# An antibody Fv against an Asgard nucleotidyltransferase domain protein

The starting design was an antibody Fv set against a surface of helices and loops on a nucleotidyltransferase domain-containing protein from the Asgard group. All structures and binding outcomes described here were computed rather than measured.

Target sequence: MSLDIDLTKINYSFLHKPLLIGGKAMEYYELRKAGNDIDFVISTEDYEGLKKKYPDPECHRDLFGDLGVMVEEFEIWKCICLFDYELLSENAIEKEEYLIISLEKLLFLKAIAMKEEKYHKDLRLIVQRILDNQYDDAKWKEKYLKK

Starting design: VH: EVQLQESGPSLVKPSQTLSLTCSVTGDTDRVGVLSWIRKFPGNKLEYMGYIFDDGSTYYHPSLKSRISITRDTSKNQHYLQLSSVTTEDTATYYCANLAYGYWGEGTLVTVSA VL: DIVLTQSPATLSVTPGDSVSLSCRASQSVFKDLHWYQQKSHESPRLLIKYKSLLMSGIPSRFSGSGSGTDFTLSINSVETEDFGMYFCQQADSNPRTFGGGTKLEIK

Predicted starting complex, target first:
């Protein structure tokens, strides 16, 4: 799925491609339409540079150690539940200016964000996609129904 | 499973509006995006546009002045309208969910006087 | 628009042969290249997504490979059921576009 993301609004040259997560990653996989926010996870090095670019504390977030910088519609995180860029970017899909998180890692992030009902629907959509990619319905029924 | 079936008139006159329906049956939750694609004589495929589950759309720029893609979630139906048709719009029209590779059977629409 | 050029236009083979079908993009589409098969009087069937991900239910004799501009669909030991049209499709950039197709036919 083609996404309309304009990284020039961040006004920062990333050393490592930012990792797209959240609703825009759901949209890339054609699971659902994204909301208005664009969520990225970036390397520690890029986080330190971005924080210097935006020194105003009102742009910063600290959610129990999950450090972030908010720029325009972008929510840009150093980590999510202390899982970092290196872990989350494994098997990511590369694009020209950013990476897209794998379905499995997206599932993991949605699972740890379970307190909102909308994330329960996201979990179900991702699980269905992963299982449908692995098995057709006939093979799925035969493998997982009791014999 | 998801099944897709196109329906609508097979003959349309020039300058009229082509209107097609895609009926979705089965596990309709798997259809997050529905696409319309057409195949011209000579096996050329054109991606016309898509609609998300929230009703937001994308249209091919060459068609954007003439195309409308809509849906009725209560009927599990999606609609294609293409206005001001010419003989160059003669094609087999498909609705599809490309994320899973589900395609309808296709319907041939001929535009002639 | 991204142009996808498929070659050859027609490929005539005997069952048991191994073949490769080419798709070249006018600019990088990264991994967002997918392969479809369409037999006579049938709808397209998705074979491969993201250049190399073999879809569920597709025989393992099919495989995909390539770079951001040059992609290959390979069929090891063609079977009689494999004859038909093969299309590549890119989803990196809107509008999404299809290649012109390769017809795989019996020699």
């Amino acid at each position: 799925m083609s996404l309309d993301i304009d990284l020039t609004k961040i006004n920062y040259s990333f050393l490592h491609k930012p990792l797209l997560i959240g609703g825009k990653a759901m949209e890339y996989y054609e699971l659902r339409k994204a909301g208005n926010d664009i969520d990225f996870v970036i390397s520690t090095e890029d986080y330190e540079g971005l924080k210097k670019k935006y020194p105003d504390p009102e742009c910063h977030r600290d959610l129990f150690g999950d450090l972030g910088v908010m720029v325009e519609e972008f929510e840009i995180w150093k980590c999510i539940c202390l899982f970092d860029y290196e872990l989350l970017s494994e098997n990511a899909i590369e694009k020209e200016e950013y990476l897209i998180i794998s379905l499995e890692k997206l599932l993991f992030l949605k699972a740890i964000a379970m307190k909102e009902e909308k994330y329960h629907k996201d979990l179900r959509l991702i699980v269905q996609r992963i299982l449908d990619n692995q098995y057709d319905d006939a093979k799925w029924k035969e493998k997982y129904l009791k014999k | 499973e998801v099944q897709l079936q196109e329906s609508g008139p097979s003959l349309v006159k020039p300058s009229q509006t082509l209107s097609l329906t895609c009926s979705v049956t089965g596990d309709t939750d798997r259809v997050g995006v529905l696409s319309w694609i057409r195949k011209f004589p000579g096996n050329k495929l054109e991606y016309m546009g898509y609609i998300f589950d929230d009703g937001s759309t994308y249209y091919h720029p060459s068609l954007k002045s003439r195309i409308s893609i809509t849906r009725d979630t209560s009927k599990n139906q999606h609609y294609l309208q293409l206005s001001s048709v010419t003989t160059e719009d003669t094609a087999t029209y498909y609705c599809a969910n490309l994320a899973y590779g589900y395609w309808g059977e296709g319907t041939l629409v001929t535009v002639s006087a | 628009d991204i142009v996808l050029t498929q070659s050859p236009a027609t490929l005539s083979v005997t069952p048991g042969d191994s073949v490769s079908l080419s798709c070249r993009a006018s600019q990088s589409v990264f991994k967002d290249l997918h392969w479809y098969q369409q037999k006579s009087h049938e709808s397209p069937r998705l074979l491969i997504k993201y250049k190399s991900l073999l879809m569920s239910g597709i025989p393992s004799r099919f495989s995909g490979s390539g770079s951001g501009t040059d992609f290959t669909l390979s069929i090891n030991s063609v079977e009689t059921e494999d004859f038909g049209m093969y299309f590549c499709q890119q989803a990196d950039s809107n509008p999404r576009t299809f290649g012109g197709g390769t017809k795989l036919e019996i020699k």

Numbering is sequential along each chain and follows no antibody scheme. Binder residues are marked VH or VL, and unmarked residues belong to the target.

In the starting model, VH Phe52 lay against the target's Met1, Glu27, Arg32 and Lys33, with VH Val33 alongside on Met1 and Glu30. VH Tyr100 rested on the helix bearing Arg129 and Asp132. VL Asp32 hydrogen-bonded to Tyr28 and, like VL Asp92, formed a salt bridge with Lys95, while VL Arg96 paired with Glu30.

## The first loops of VH and VL and their neighbors

The design carrying VH Arg30→Thr and VH Asp54→Glu was predicted to associate with the target more readily than the starting design. The arginine had formed salt bridges with Asp132 and Asp137, whereas the small, neutral threonine settled against Gln128. VH Glu54 kept an acidic side chain on Lys33. Elsewhere, VH Asp27 gained a salt bridge to Lys141 and VL Asn94 eased away from Ser2. The arginine's ion pairs appeared dispensable, perhaps because exposed charges are already well satisfied by water. Both mutations were carried forward in the incumbent, the best design so far.

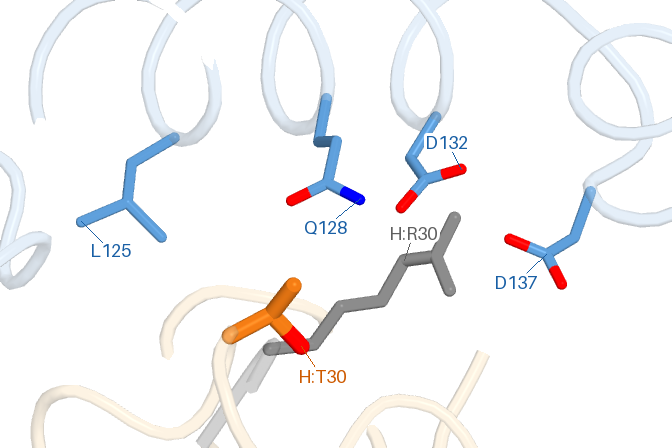
VH Arg30→Thr, with the old side chain in gray, the new one in orange, and target Leu125, Gln128, Asp132 and Asp137 in blue. These views use one predicted model apiece and draw its polar contacts as dashes; only those that persist from model to model count as bonds in the text.

For VL Asp32→Asn with VL Asn94→Tyr, the predicted effect on binding was strongly unfavorable. The aspartate had engaged both Tyr28 and Lys95, while VL Asn94 had only grazed Ser2. The new complex could not be modelled reliably, so lost charge pairing and crowding by the tyrosine remained conjectures.

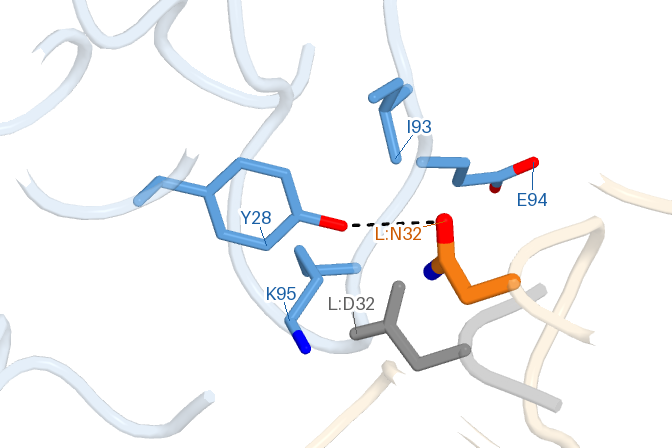
VL Asp32→Asn beside target Tyr28, Ile93, Glu94 and Lys95.

Relative to the incumbent, VH Asp29→Ser with VH Val33→Ala made the Fv a far poorer predicted binder. Serine gave up the salt bridge to Arg124 and merely brushed Leu125 and Gln128. Alanine scarcely reached Met1 and Glu30, which the branched valine had covered. Added packing by VH Phe52 on Glu30 and VL Asn94 on Ser2 apparently did not make up for the two shortened side chains.

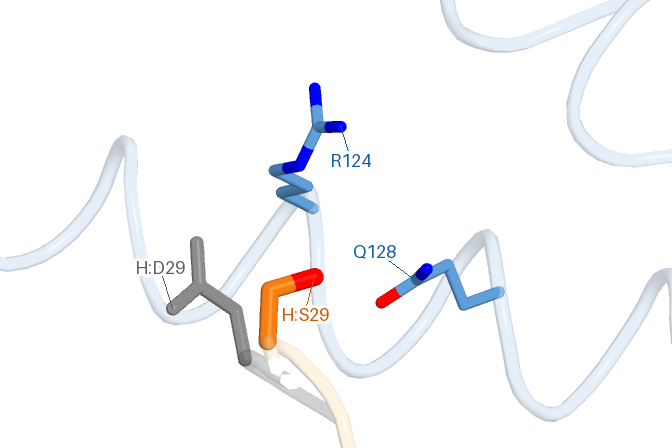
VH Asp29→Ser near target Arg124 and Gln128.

Together, VL Lys31→Ile, VL Asp92→Glu and VL Asn94→Leu seemed not to matter for predicted binding. Isoleucine found a hydrophobic partner in Ile93, where the lysine had made no steady contact. Glutamate preserved the salt bridge to Lys95 and added a backbone hydrogen bond with Ser2, against which the leucine also packed. The extra contacts brought no evident benefit, and the mutations were not kept.

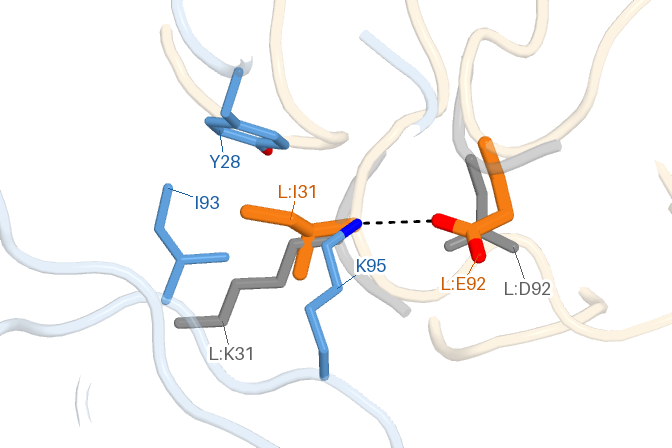
VL Asp92→Glu and VL Lys31→Ile with target Tyr28, Ile93 and Lys95.

## The patch around Met1 and Lys33

A design with VH Gly32→Ser, VH Phe52→Thr and VH Ser56→Ala was predicted to associate far less readily than the incumbent. VH Gly32 had been in marginal contact with Glu30 and Leu31, as had VH Ser56 with Lys33, whereas the phenyl ring had spanned the patch. Loss of that broad surface was a plausible cause, but no dependable pose emerged to support the idea.

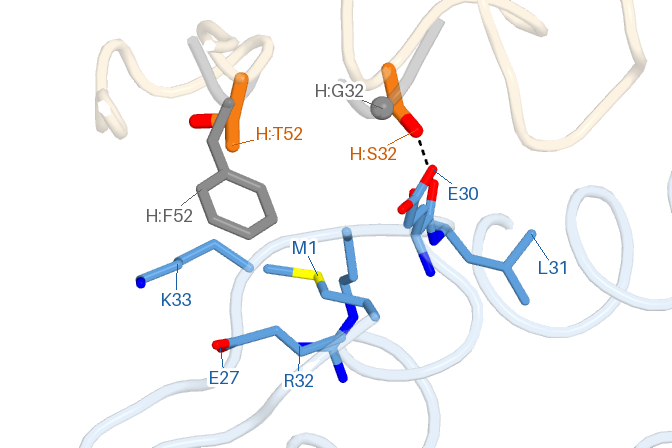
VH Phe52→Thr and VH Gly32→Ser with target Met1, Glu27, Glu30, Leu31, Arg32 and Lys33.

The computed effect of VH Gly32→Ala, VH Phe52→Trp and VL Lys31→Ile on binding was favorable. Tryptophan retained the phenylalanine's partners and extended to Glu30, alanine turned a glancing contact with Leu31 into packing, and isoleucine again met Ile93. The salt bridge from VH Asp27 to Lys141 was lost.

A large, flat indole can lie across methionine and the aliphatic stems of charged residues, which may explain its fit to so polar a patch, although no mutation was tested alone. All three were carried forward in the new incumbent.

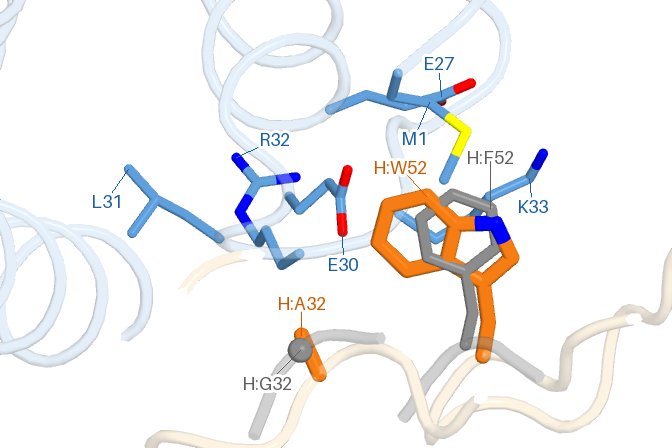
VH Phe52→Trp and VH Gly32→Ala with target Met1, Glu27, Glu30, Leu31, Arg32 and Lys33.

Against this incumbent, VH Glu54→Tyr, VL Ile31→Gly and VL Asn94→Gln produced a much poorer predicted binder. Tyrosine still lay on Lys33 but offered no complementary charge. Glycine exchanged packing on Ile93 for a main-chain hydrogen bond with Glu94, and glutamine stayed at the fringe of Ser2. VH Glu1 gained a backbone hydrogen bond with Asp137, and VH Asp27 regained Lys141 while approaching the like-charged Asp137. Poorer charge matching and lost hydrophobic contact may both have contributed.

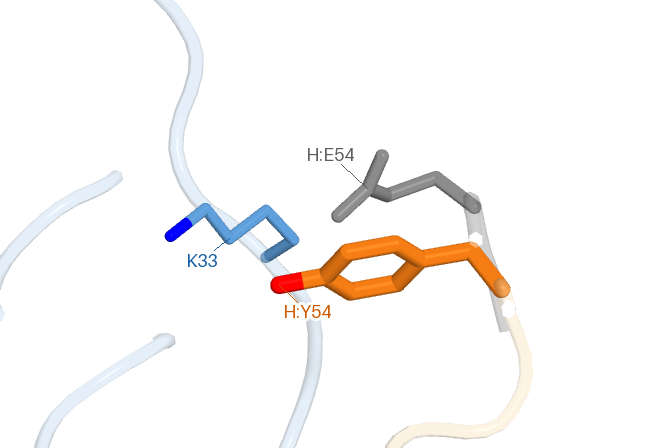
VH Glu54→Tyr beside target Lys33.

## The Arg129 helix and the surface around Tyr28, Glu30 and Lys95

VH Tyr100→Asn, VL Ala91→Ser and VL Asn94→Leu appeared to leave modelled binding about the same. The tyrosine had packed against Arg129 and Asp132 and hydrogen-bonded to the Arg129 backbone; asparagine offered only a hydrogen bond to Arg129. Both VL positions remained loosely engaged with the target's amino terminus. The ring thus seemed inessential, and the incumbent stood.

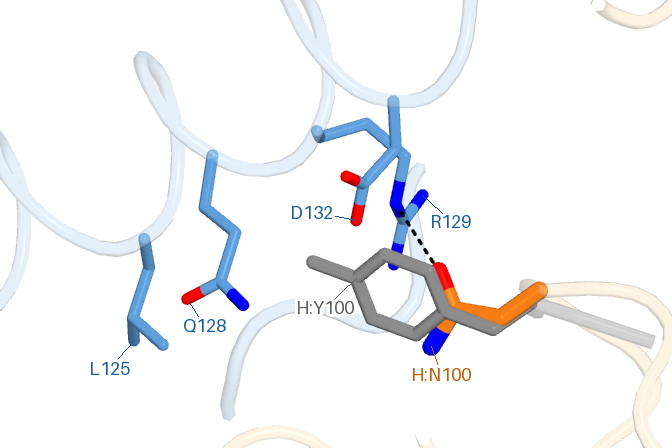
VH Tyr100→Asn with target Leu125, Gln128, Arg129 and Asp132.

With VH Tyr50→Leu, VL Phe30→Glu and VL Arg96→Lys, the Fv was expected to associate far less readily than the incumbent. Glutamate formed a salt bridge with Lys95 but lost the phenylalanine's contact with Glu96, and lysine maintained the pairing with Glu30. Leucine lost the tyrosine's hold on Met1, and VH Ala32 and VH Val33 lost their packing too, although VH Tyr100 and VL Ser56 gained contacts. The pattern suggested that a new ion pair could not offset loosening around Met1.

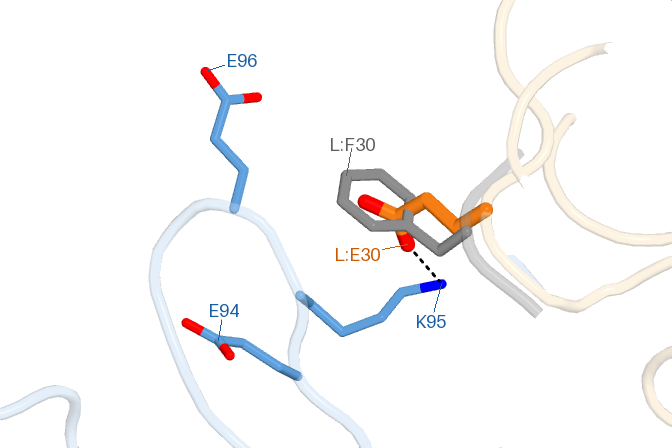
VL Phe30→Glu against target Glu94, Lys95 and Glu96.

VL Asp32→Gln with VL Met55→Ser had an unfavorable effect on predicted binding. Glutamine preserved the hydrogen bond and packing with Tyr28, but its neutral amide could not form the salt bridge to Lys95. Serine lost the methionine's faint contact with Asp132 and Asn133, both of which VL Lys49 now engaged. VL Tyr50 came off Tyr28, and VL Ser56 lost a hydrogen bond to Tyr135, so the missing charge was only one candidate cause.

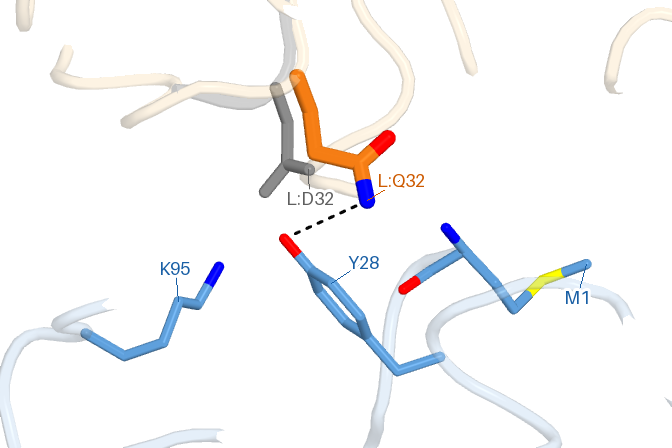
VL Asp32→Gln with target Met1, Tyr28 and Lys95.

Relative to the incumbent, VH Ser56→Asp with VL Arg96→Gln gave an equivalent predicted binder. Aspartate packed against Lys33, which serine had only skimmed, while glutamine abandoned the salt bridge to Glu30. VL Ala91 gained a main-chain hydrogen bond with Ser2, and VH Ala32 slipped from Leu31. Either the lost contacts contributed little or the gains balanced them. Neither mutation was kept.

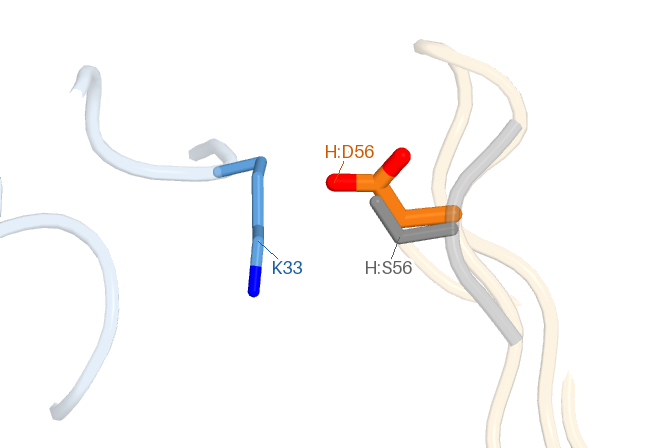
VH Ser56→Asp beside target Lys33.

VL Phe30→Leu with VL Asp32→Glu seemed to hurt modelled binding. Leucine still lay on Lys95 and Glu96, and glutamate reproduced the aspartate's interactions with Tyr28 and Lys95. The contacts did not explain the decline.

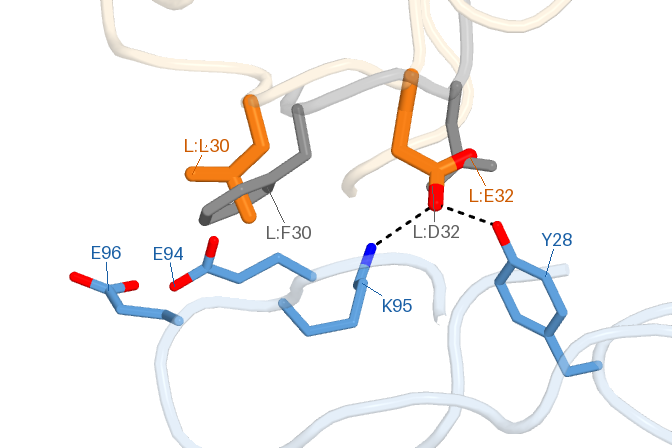
VL Asp32→Glu and VL Phe30→Leu with target Tyr28, Glu94, Lys95 and Glu96.

The design combining VL Phe30→Arg, VL Asp32→Glu and VL Ala91→Tyr was predicted to associate less readily than the incumbent. Arginine kept the packing on Lys95 and Glu96 but brought a positive charge close to Lys17. Glutamate again retained the aspartate's partners, the new tyrosine packed and hydrogen-bonded with Glu30, and VL Tyr50 shifted from Tyr28 to Ile93. Repulsion or the longer acid's extra flexibility may have outweighed the gain at Glu30.

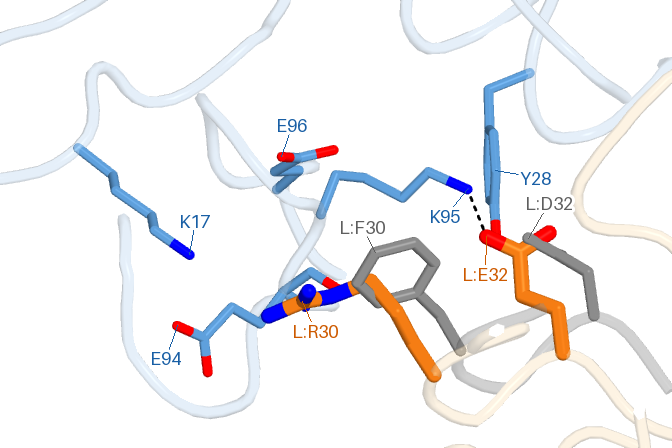
VL Phe30→Arg and VL Asp32→Glu with target Lys17, Tyr28, Glu94, Lys95 and Glu96.

## The target's amino terminus and the second VH loop

For VH Leu34→Trp with VL Ala91→Ser, the computed effect on binding was essentially null. Neither side chain at VH position 34 made steady contact with the target. VL Ser91 formed a hydrogen bond with Ser2, but through main-chain atoms that alanine also has. Gains by VH Asp27 and VH Thr30 may have balanced lost packing by VH Ala32 and VH Val33, and the incumbent was retained.

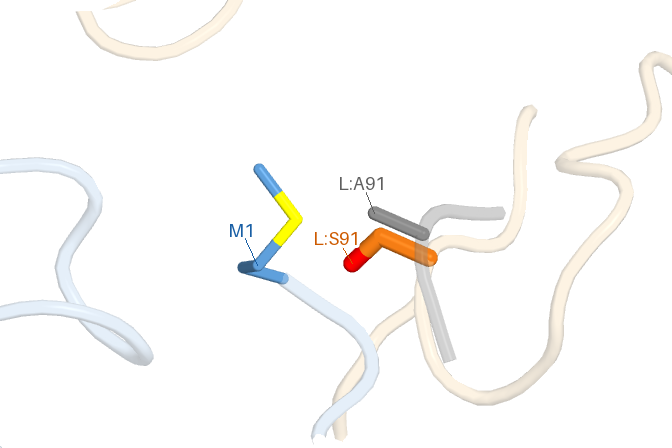
VL Ala91→Ser near target Met1.

Compared with the incumbent, VH Trp52→Arg, VL Asp32→Glu and VL Leu53→Ser made a far poorer predicted binder. Arginine formed a salt bridge with Glu27, but it lost the indole's contacts with Glu30 and Arg32 and placed its charge near Lys33. Glutamate held Tyr28 and Lys95, and VL Tyr50 gained contacts with Tyr28 and Ile93, while serine gave up the leucine's packing on Asn133. A patch of mixed charge may suit a neutral ring better than an ion that attracts one neighbor and repels another.

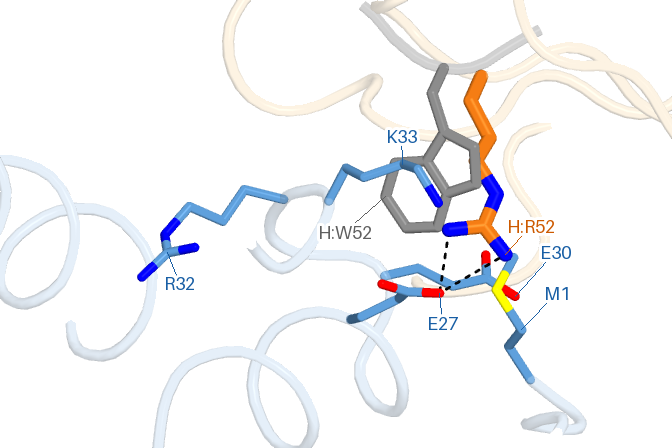
VH Trp52→Arg with target Met1, Glu27, Glu30, Arg32 and Lys33.

VH Trp52→Leu, VH Glu54→Asp and VL Ser93→Thr appeared to weaken predicted binding. Leucine reached Met1 and Lys33 but not Glu27, Glu30 or Arg32. Aspartate stayed on Lys33, and threonine, like serine, hardly met Ser2. New contacts from VH Asp53 to Arg32 and Lys33, and from VL Ala91 to Ser2, did not rescue the design. This suggested that VH position 52 needed breadth as well as hydrophobicity.

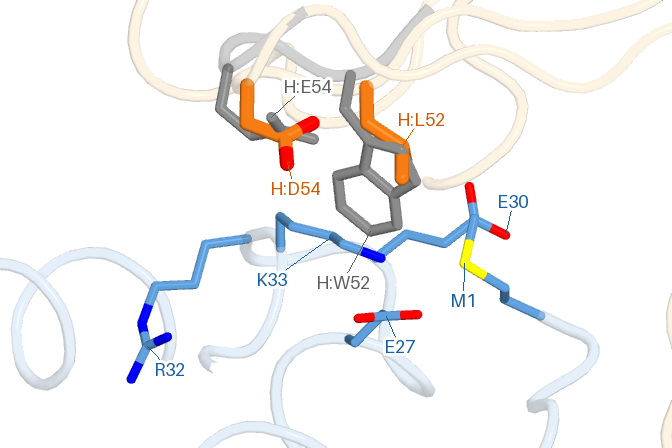
VH Trp52→Leu and VH Glu54→Asp with target Met1, Glu27, Glu30, Arg32 and Lys33.

## The interface as a whole

The best design carried VH Arg30→Thr, VH Gly32→Ala, VH Phe52→Trp, VH Asp54→Glu and VL Lys31→Ile. It was predicted to bind far better than the starting design, and its interface was modelled with confidence.

Final design: VH: EVQLQESGPSLVKPSQTLSLTCSVTGDTDTVAVLSWIRKFPGNKLEYMGYIWDEGSTYYHPSLKSRISITRDTSKNQHYLQLSSVTTEDTATYYCANLAYGYWGEGTLVTVSA VL: DIVLTQSPATLSVTPGDSVSLSCRASQSVFIDLHWYQQKSHESPRLLIKYKSLLMSGIPSRFSGSGSGTDFTLSINSVETEDFGMYFCQQADSNPRTFGGGTKLEIK

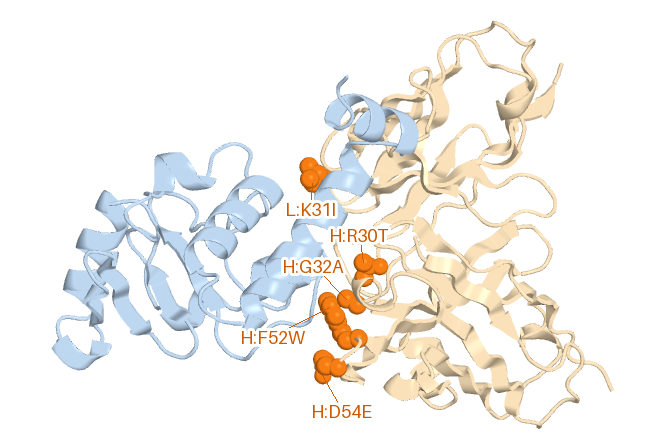
The final complex, with the target in pale blue, the binder in pale orange, and side chains that differ from the start as orange spheres.

Because mutations always came in groups, the preferences of single positions remained inferences. In VH, the predictions favored a broad aromatic residue at position 52, spanning Met1, Glu27, Glu30, Arg32 and Lys33. Around it they favored compact nonpolar packing from VH Ala32 and VH Val33, the ring of VH Tyr50 on Met1, and acids at VH positions 29 and 54, facing Arg124 and Lys33. In VL, they favored aspartate at position 32 between Tyr28 and Lys95, since every design that replaced it fared worse, even with glutamate. It was supported by either acid at VL position 92 and by hydrophobic VL Phe30 and VL Ile31 along the loop from Ile93 to Glu96.

The predictions disfavored designs that shrank or charged VH position 52, trimmed the packing around Met1, or brought positive charge near Lys17 or Lys33. They tolerated loss of the VH Tyr100 ring and of the salt bridges from VH Arg30 and VL Arg96, and an added salt bridge or hydrogen bond was no assurance of better predicted binding.